Side-chain replacements in a minibinder against a Lawsonibacter Hpt domain

The surface that the binder covers on its target, an Hpt domain-containing protein from Lawsonibacter, is made of neighbouring helices and short stretches of loop. Aromatic and aliphatic side chains lie among charged and polar ones, offering opportunities for both packing and hydrogen bonding. All structures and binding outcomes described here are computed predictions, and none comes from an experiment.

The target sequence, which may be one domain of the protein, is: MEQNRWDALQNAGIDLPDALRRMAGNTELLEKFLMRFPEDDNFGILGRALDGADWDTALIAVHTLKGISGNLGMGRLCQCCCRMVEQLRAGDTAGARASYNELAGVYRALCGALKGGV

The starting design, a helical minibinder of 81 residues, is: SEDDEEIFEELIEAVRKYAELLDNLHGSGKVVKFYEEKVKKLSPEQRKKAVELYKELKAAGLSEKVIAEFLFFIISAYASN

Folding the sequences together gives this model.
Amino acid sequence: MEQNRWDALQNAGIDLPDALRRMAGNTELLEKFLMRFPEDDNFGILGRALDGADWDTALIAVHTLKGISGNLGMGRLCQCCCRMVEQLRAGDTAGARASYNELAGVYRALCGALKGGV
Amino acid sequence: SEDDEEIFEELIEAVRKYAELLDNLHGSGKVVKFYEEKVKKLSPEQRKKAVELYKELKAAGLSEKVIAEFLFFIISAYASN
């Protein structure tokens, strides 16, 4: 990974040292998953599930996003996902819908940073 | 691909164990069911890509949990319309 791209992703809030550690030091593999992350339909699934009151699908989708964001050093997104998991587990579906706006904003900013590096 | 078929069954089982972990956390069976439905929809090309990714992740020395999380993420995306 080029140093200026590394710096740009760090500035976008990705903890690259932590993500690289989770990837056993494999920079090529980390880059592969970072490039693939914006293609993740789980975010689309989450949004549609929340809109349609499909709470089981929403929980699966946000749990999936939590796992992958944690592995890729996306701490803010992971935190947003953790909050929504807890809201959905507690039956706080109105809270989950309300917190979707912040989660979506964080997600889209990360995707913009990942795509903009070309 | 006789090796690829055996490797595919191995990766599917690893991801199934992750889905079971999530179901245990939520007290449901819906994650395993969701995963099984996605697996049934995989094309031969998607199966091959999943096997190649699994081999790559194992060769990199990642933990089984991390491997299952990445594969679940990818497989969930493969079957989307």

In the starting model, binder F70 and F73 in helix 4 lie against a patch that includes target M23, F33, T64 and I68. Binder L22 and H26 meet target H63, while binder K30 and E56 form salt bridges with target D56 and K32, respectively. Each mutant is made from, and compared with, the best design so far, called the template. Replacements are always in the binder.

The K49E mutant is a better predicted binder than the starting design. K49, in helix 3, has no stable contact with the target, whereas the glutamate forms a salt bridge with target R36. Placing a negative charge near the arginine probably accounts for the gain, which comes despite binder L62 losing contact with target L29. This mutant becomes the template.

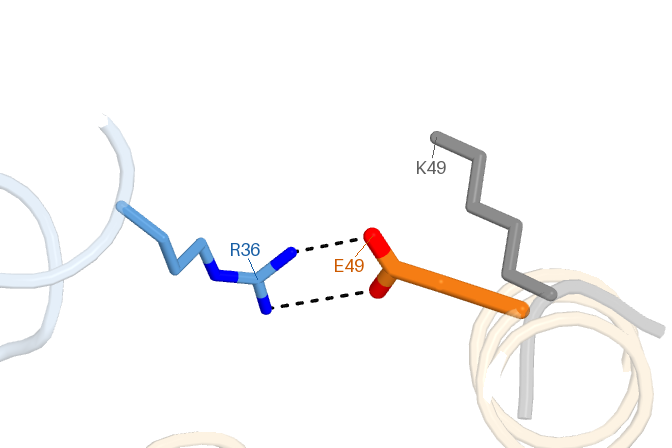
K49E beside target R36, with the old side chain in gray, the new one in orange and target residues in blue. Only one of the repeated predictions is pictured each time, with dashes for its possible hydrogen bonds; a bond that most other predictions lack is treated as absent in the text.

For F34Q/L53M, the predicted effect is strongly negative. F34 in helix 2 rests against target I60, which the polar glutamine hardly reaches. In helix 3, methionine sits more closely on target F33 than leucine does, but binder F73 and I74 lose their contacts with target F37 and F33, respectively. Reduced hydrophobic packing is a plausible cause, although the two replacements cannot be separated.

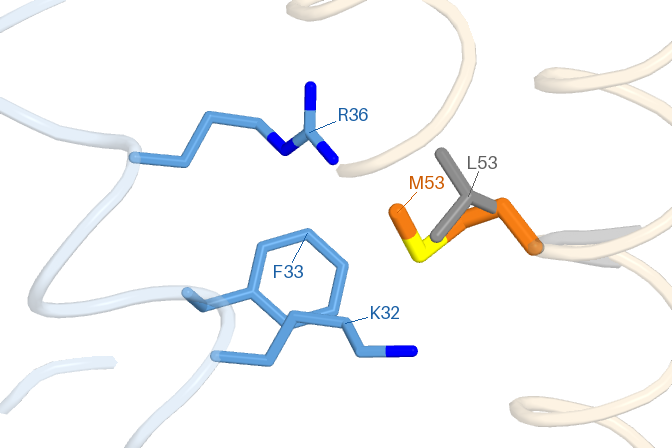
L53M with target K32, F33 and R36.

L22S/V66T gives a poorer predicted binder. L22 in helix 1 lies against target H63, and the shorter serine only grazes it, while binder Y18 gains contact with the histidine. Position 66 in helix 4 stays at the margin of target R22 and N71 with either side chain. The contacts therefore suggest, without proving, that the cost lies at position 22.

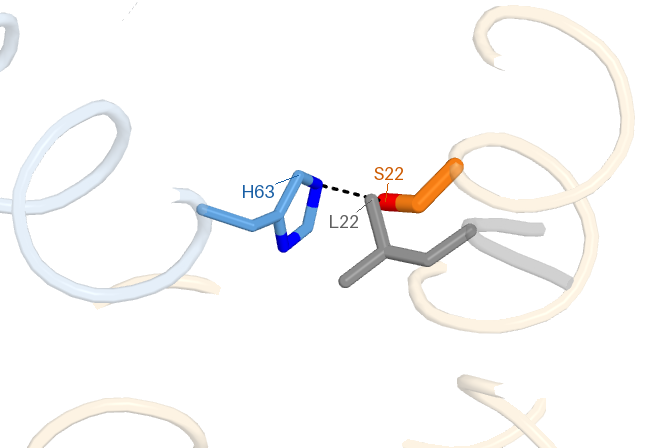
L22S with target H63.

The predicted effect of Y18H/L22S is negative. Here the serine both touches target H63 and hydrogen bonds to it. H18 in helix 1 brushes the same residue, where the tyrosine has no lasting contact, and binder L53 settles against target F33. These additions do not explain the decline, though a small polar group may be a poor substitute for the nonpolar surface of leucine.

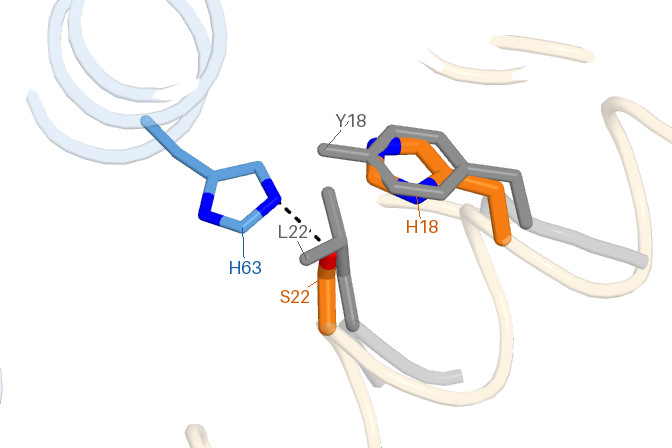
L22S and Y18H with target H63.

F73L is a much poorer predicted binder. In the template, F73 contacts target F37, D40, N42, T64 and I68, and its backbone hydrogen bonds to N42. The mutant cannot be placed on the target with confidence, so its contacts are unknown. Since leucine is also hydrophobic, the result suggests that the size and flat shape of the ring matter here.

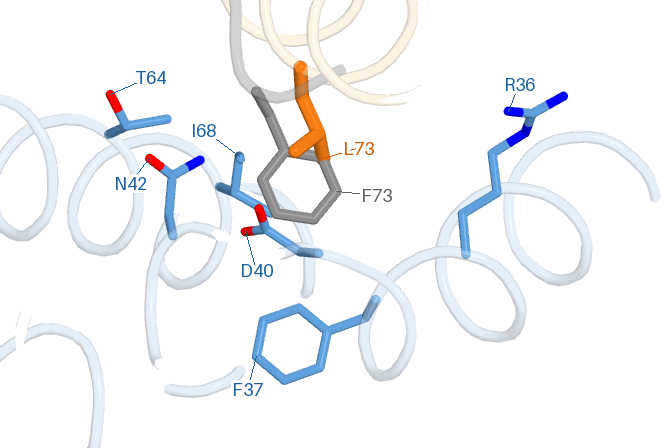
F73L with target R36, F37, D40, N42, T64 and I68.

The helix 4 pair E69A/A77V has a large negative predicted effect. Alanine cannot make the hydrogen bond from E69 to target N71, while the bulkier valine keeps the contact of A77 with target D40. Binder F72 leaves target I60, and binder F73 loses target T64 and its backbone bond to target N42. New contacts, including a bond from binder S76 to target N42, apparently fail to compensate. Either replacement could be unsettling the helix.

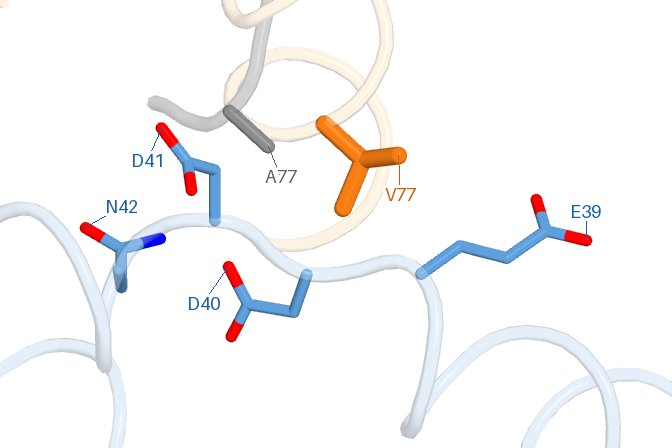
A77V with target E39, D40, D41 and N42.

With E49M/F72Y, predicted binding is far poorer, and no reliable arrangement of the complex emerges. Methionine lacks the charge that pairs E49 with target R36. Tyrosine adds a hydroxyl to a helix 4 ring that lies against target I60 and T64 in the template. Loss of the salt bridge is a reasonable suspect, but the hydroxyl may also be hard to accommodate.

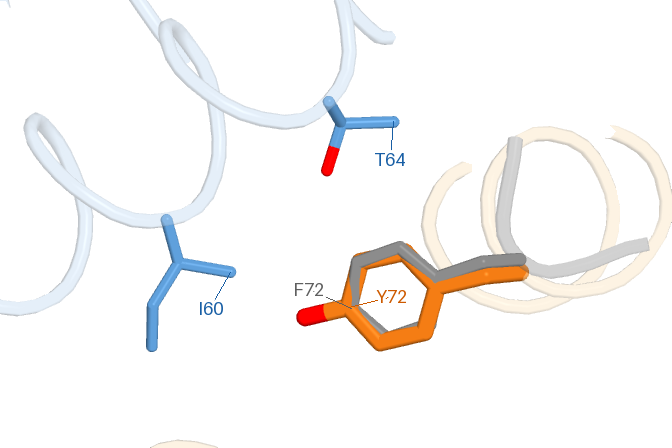
F72Y with target I60 and T64.

On its own, L62S has a strongly negative predicted effect. L62, in the loop before helix 4, covers target M23 and A24, whereas serine makes only a glancing contact with target R22. Binder F72 also loses target I60, and binder F73 its backbone bond to target N42. The leucine seems to secure this end of the interface through hydrophobic packing that serine cannot supply.

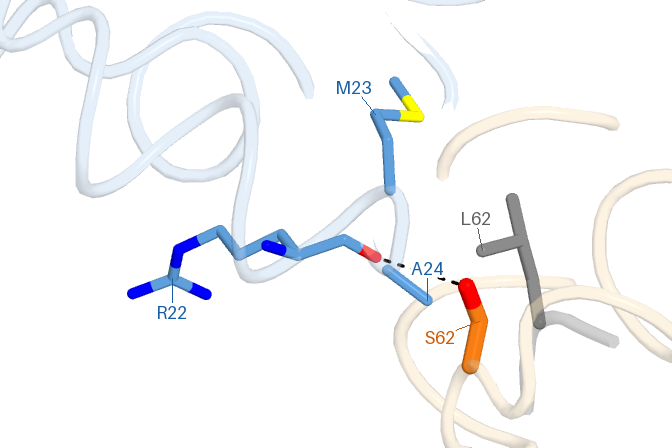
L62S with target R22, M23 and A24.

Y18H alone produces a better predicted binder. Neither side chain contacts the target consistently, so any benefit appears indirect. Binder Y35 now meets target I60 and hydrogen bonds to target T64, as binder F72 withdraws from both. Binder E69 gains target G67, and binder F73 loses its backbone bond to target N42. Why histidine prompts this rearrangement is unclear, but the result implicates L22S in the decline of Y18H/L22S. The template now carries K49E and Y18H.

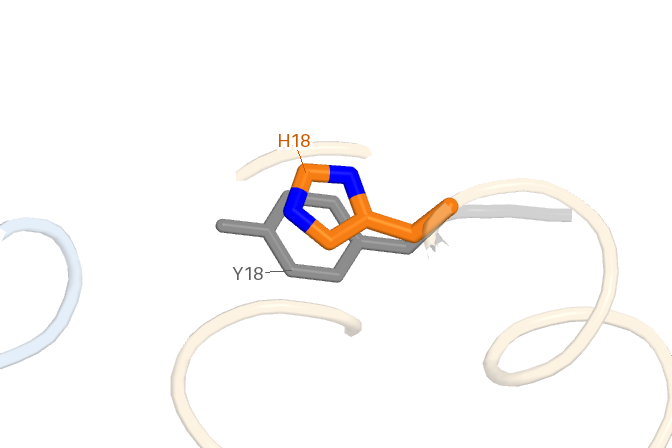
Y18H, with no target residue close enough to be drawn.

The predicted effect of L62W/V66E is severely negative. In the template, L62 rests on target M23 and V66 scarcely reaches target N71. The mutant has no dependable modelled position on the target. Tryptophan may be too large for the space that leucine fills, or the added charge may be unfavorable, and the pair does not distinguish these explanations.

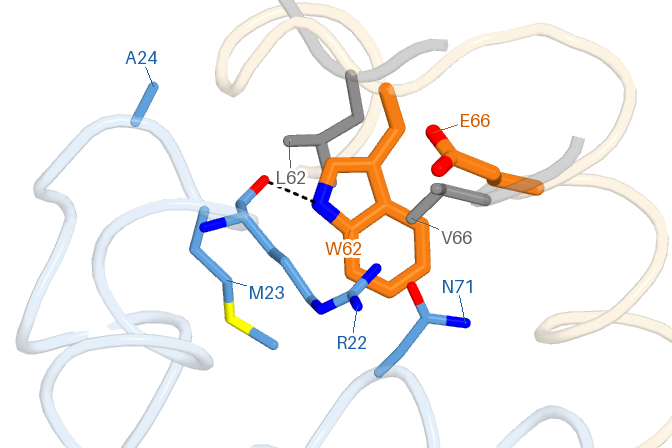
L62W and V66E with target R22, M23, A24 and N71.

F73W/I74M is a poorer predicted binder. Tryptophan keeps the contacts of phenylalanine with target F33, R36, F37, D40 and I68, adding target T64 and a hydrogen bond to D40. Next to it, methionine gives up the packing of I74 on target F33 and only skims target R36. Binder Y35 loses target I60 and T64, and the salt bridge from binder E49 to target R36 disappears. Local gains thus seem to be outweighed by losses elsewhere, for which either replacement could be responsible.

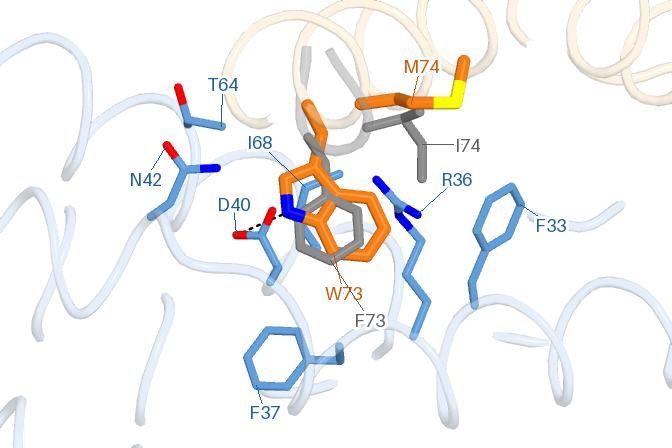
F73W and I74M with target F33, R36, F37, D40, N42, T64 and I68.

For F70N/F73L, the predicted effect is strongly negative, and the binder's placement becomes uncertain. F70 normally lies among target M23, F33, I68, N71 and L72, sharing F33 and I68 with binder F73. Exchanging both rings for smaller side chains, one of them polar, probably empties the hydrophobic center of the interface. F73L is already damaging alone, so the separate cost of F70N remains unknown.

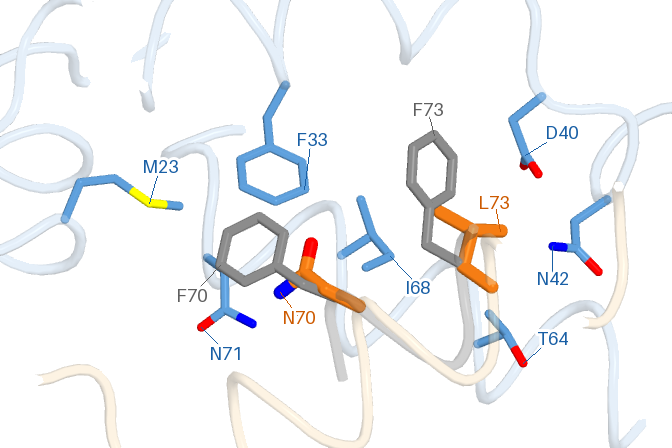
F70N and F73L with target M23, F33, D40, N42, T64, I68 and N71.

L53Y/V66T has a positive predicted effect. L53 only brushes target K32 and F33, but tyrosine lies against both and against target R36, to which it also hydrogen bonds. An aromatic ring with a polar tip suits this mixture of a phenyl group and long basic side chains. Binder F73 also regains target N42 and T64, including the backbone bond to N42. Position 66 remains peripheral to target N71, making tyrosine the likelier source of the gain, although it is not tested alone. Both replacements join the template.

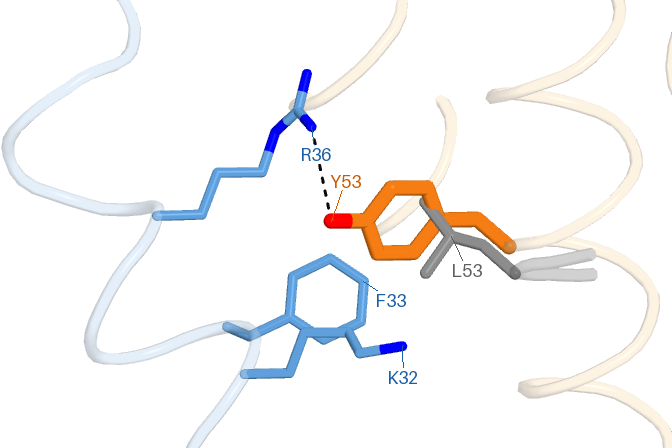
L53Y with target K32, F33 and R36.

In this template, F73L gives a much poorer predicted binder. Leucine retains target D40, N42, T64 and I68, but loses the ring's contacts with target F33, R36 and F37 and the backbone bond to N42. Binder F72 returns to target T64, while distant binder L25 and H26 lose their hold on target R89, and H26 its bond to target H63. This supports the inference that the ring spans a site too broad for leucine and helps to seat the whole binder.

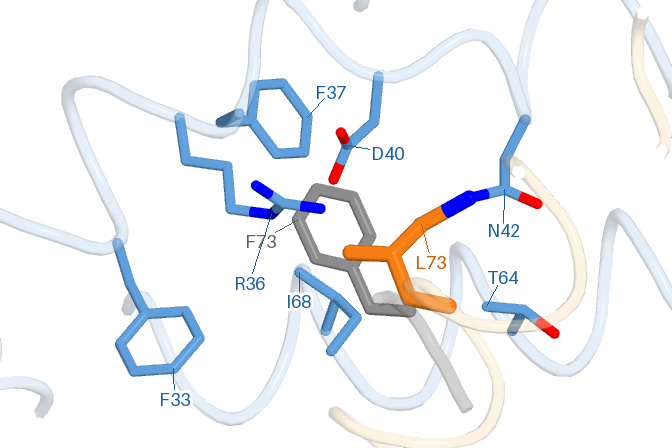
F73L with target F33, R36, F37, D40, N42, T64 and I68.

The predicted effect is negative for L22E/V31F. Glutamate keeps the contact of L22 with target H63 and adds a hydrogen bond. In helix 2, phenylalanine extends the contact of V31 with target I60 to target L59 and H63. However, binder H26 loses its own bond to target H63, suggesting that one or both new side chains disturb an existing arrangement around the histidine.

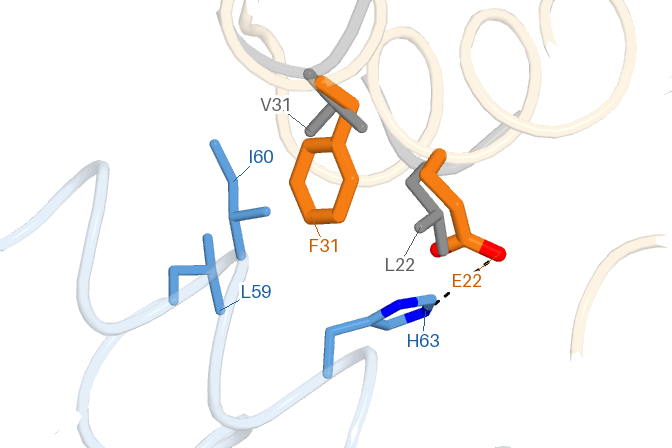
V31F and L22E with target L59, I60 and H63.

Applied to the current template, E69A/A77V yields a far poorer predicted binder. Alanine loses both the hydrogen bond to target N71 and the contact with target G67, while valine reaches target E39 as well as D40. Binder Y53 no longer rests against target R36, and binder F73 parts from target N42, although binder H26 and S80 gain bonds to target R89 and the backbone of target D41. The missing bond to N71 and extra bulk beside target D40 are common to both tests of this pair, and either may explain the result.

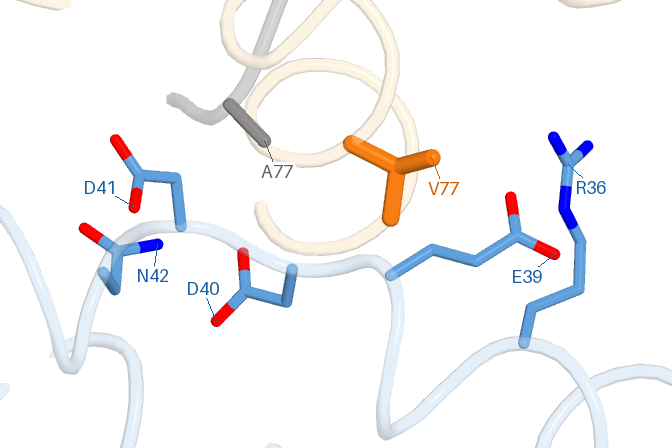
A77V with target R36, E39, D40, D41 and N42.

L22S/S80A has a negative predicted effect. Serine at position 22 makes little contact with target H63, and position 80, in the terminal loop, has no persistent partner before or after. Binder H26 gains a bond to target R89 but loses target L59 and its bond to target H63, and binder F73 loses target R36. The recurring decline with L22S suggests that leucine is the better neighbour for the target histidine.

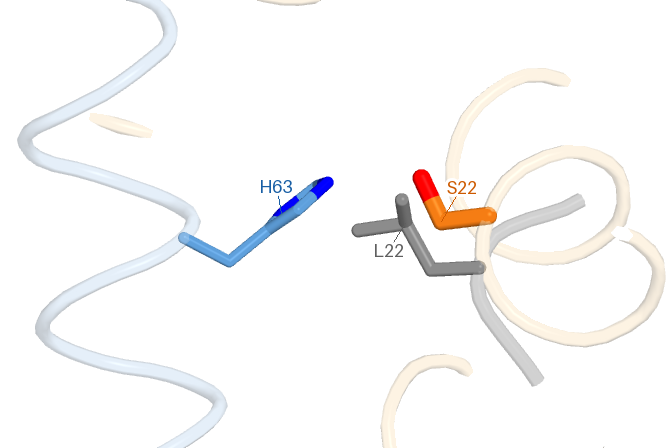
L22S with target H63.

A60I is a poorer predicted binder. The alanine in helix 3 lightly touches target A24, N26 and L29, whereas isoleucine presses against target M23 and N26. Meanwhile binder Y53 and I74 lose packing with target R36, and binder F73 with target T64. The branched side chain may act as a wedge, gaining local contact while loosening the center of the interface.

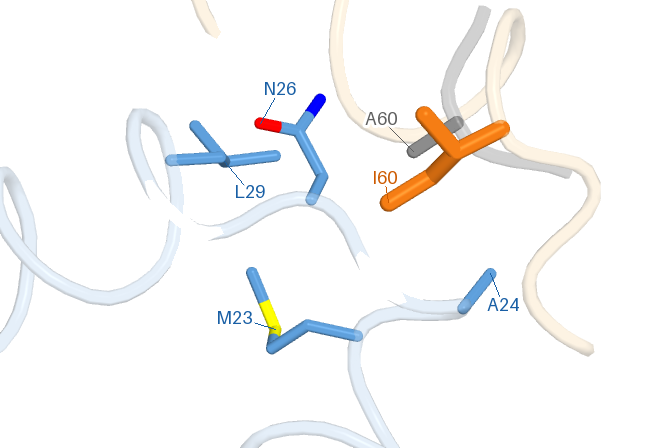
A60I with target M23, A24, N26 and L29.

For G27M, the predicted effect is negative. G27, in the loop between helices 1 and 2, has no regular target contact, while methionine reaches target L59 and I60. This apparently suitable hydrophobic contact does not explain the outcome. The loop may need a backbone conformation that glycine adopts more readily.

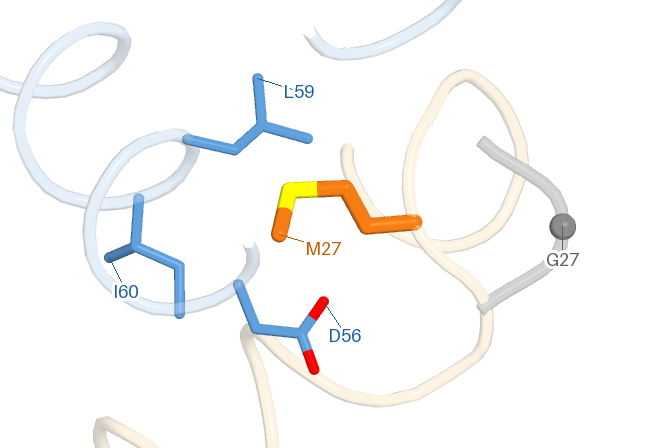
G27M with target D56, L59 and I60, with the old binder laid onto the new pose.

The best design overall carries Y18H/K49E/L53Y/V66T. It is a far better predicted binder than the starting design, and its interface is modelled with confidence.

Its sequence is: SEDDEEIFEELIEAVRKHAELLDNLHGSGKVVKFYEEKVKKLSPEQRKEAVEYYKELKAAGLSEKTIAEFLFFIISAYASN

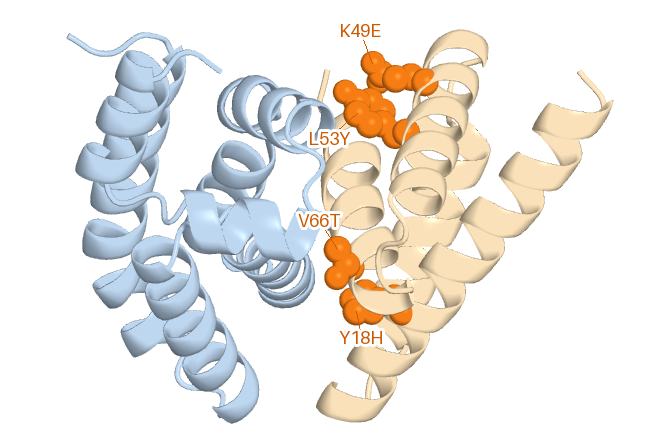
The whole final complex, with the target in pale blue, the binder in pale orange and side chains that differ from the start as orange spheres.

The predictions favor a binder that covers target M23, F33, F37 and I68 with aromatic side chains, here F70 and F73, with the clearest evidence for phenylalanine at position 73. Beside this core, they favor leucine at binder position 62 against target M23, and an acid at position 49 to pair with target R36. Tyrosine at position 53 probably adds both packing and a hydrogen bond to that arginine. Histidine is preferred to tyrosine at position 18, apparently indirectly.

Around target L59, I60 and H63, the preferred design keeps binder L22, H26, V31 and F34, with binder Y35 bonded to target T64. It also keeps binder E69 for target N71 and the small A77 beside target D40, although evidence for these positions comes from paired replacements or contacts alone. The predictions argue against leucine at position 73, serine at 22 or 62, and added bulk at 27 or 60. On this surface, a new contact seems worthwhile only when the binder's own conformation and its central packing are preserved.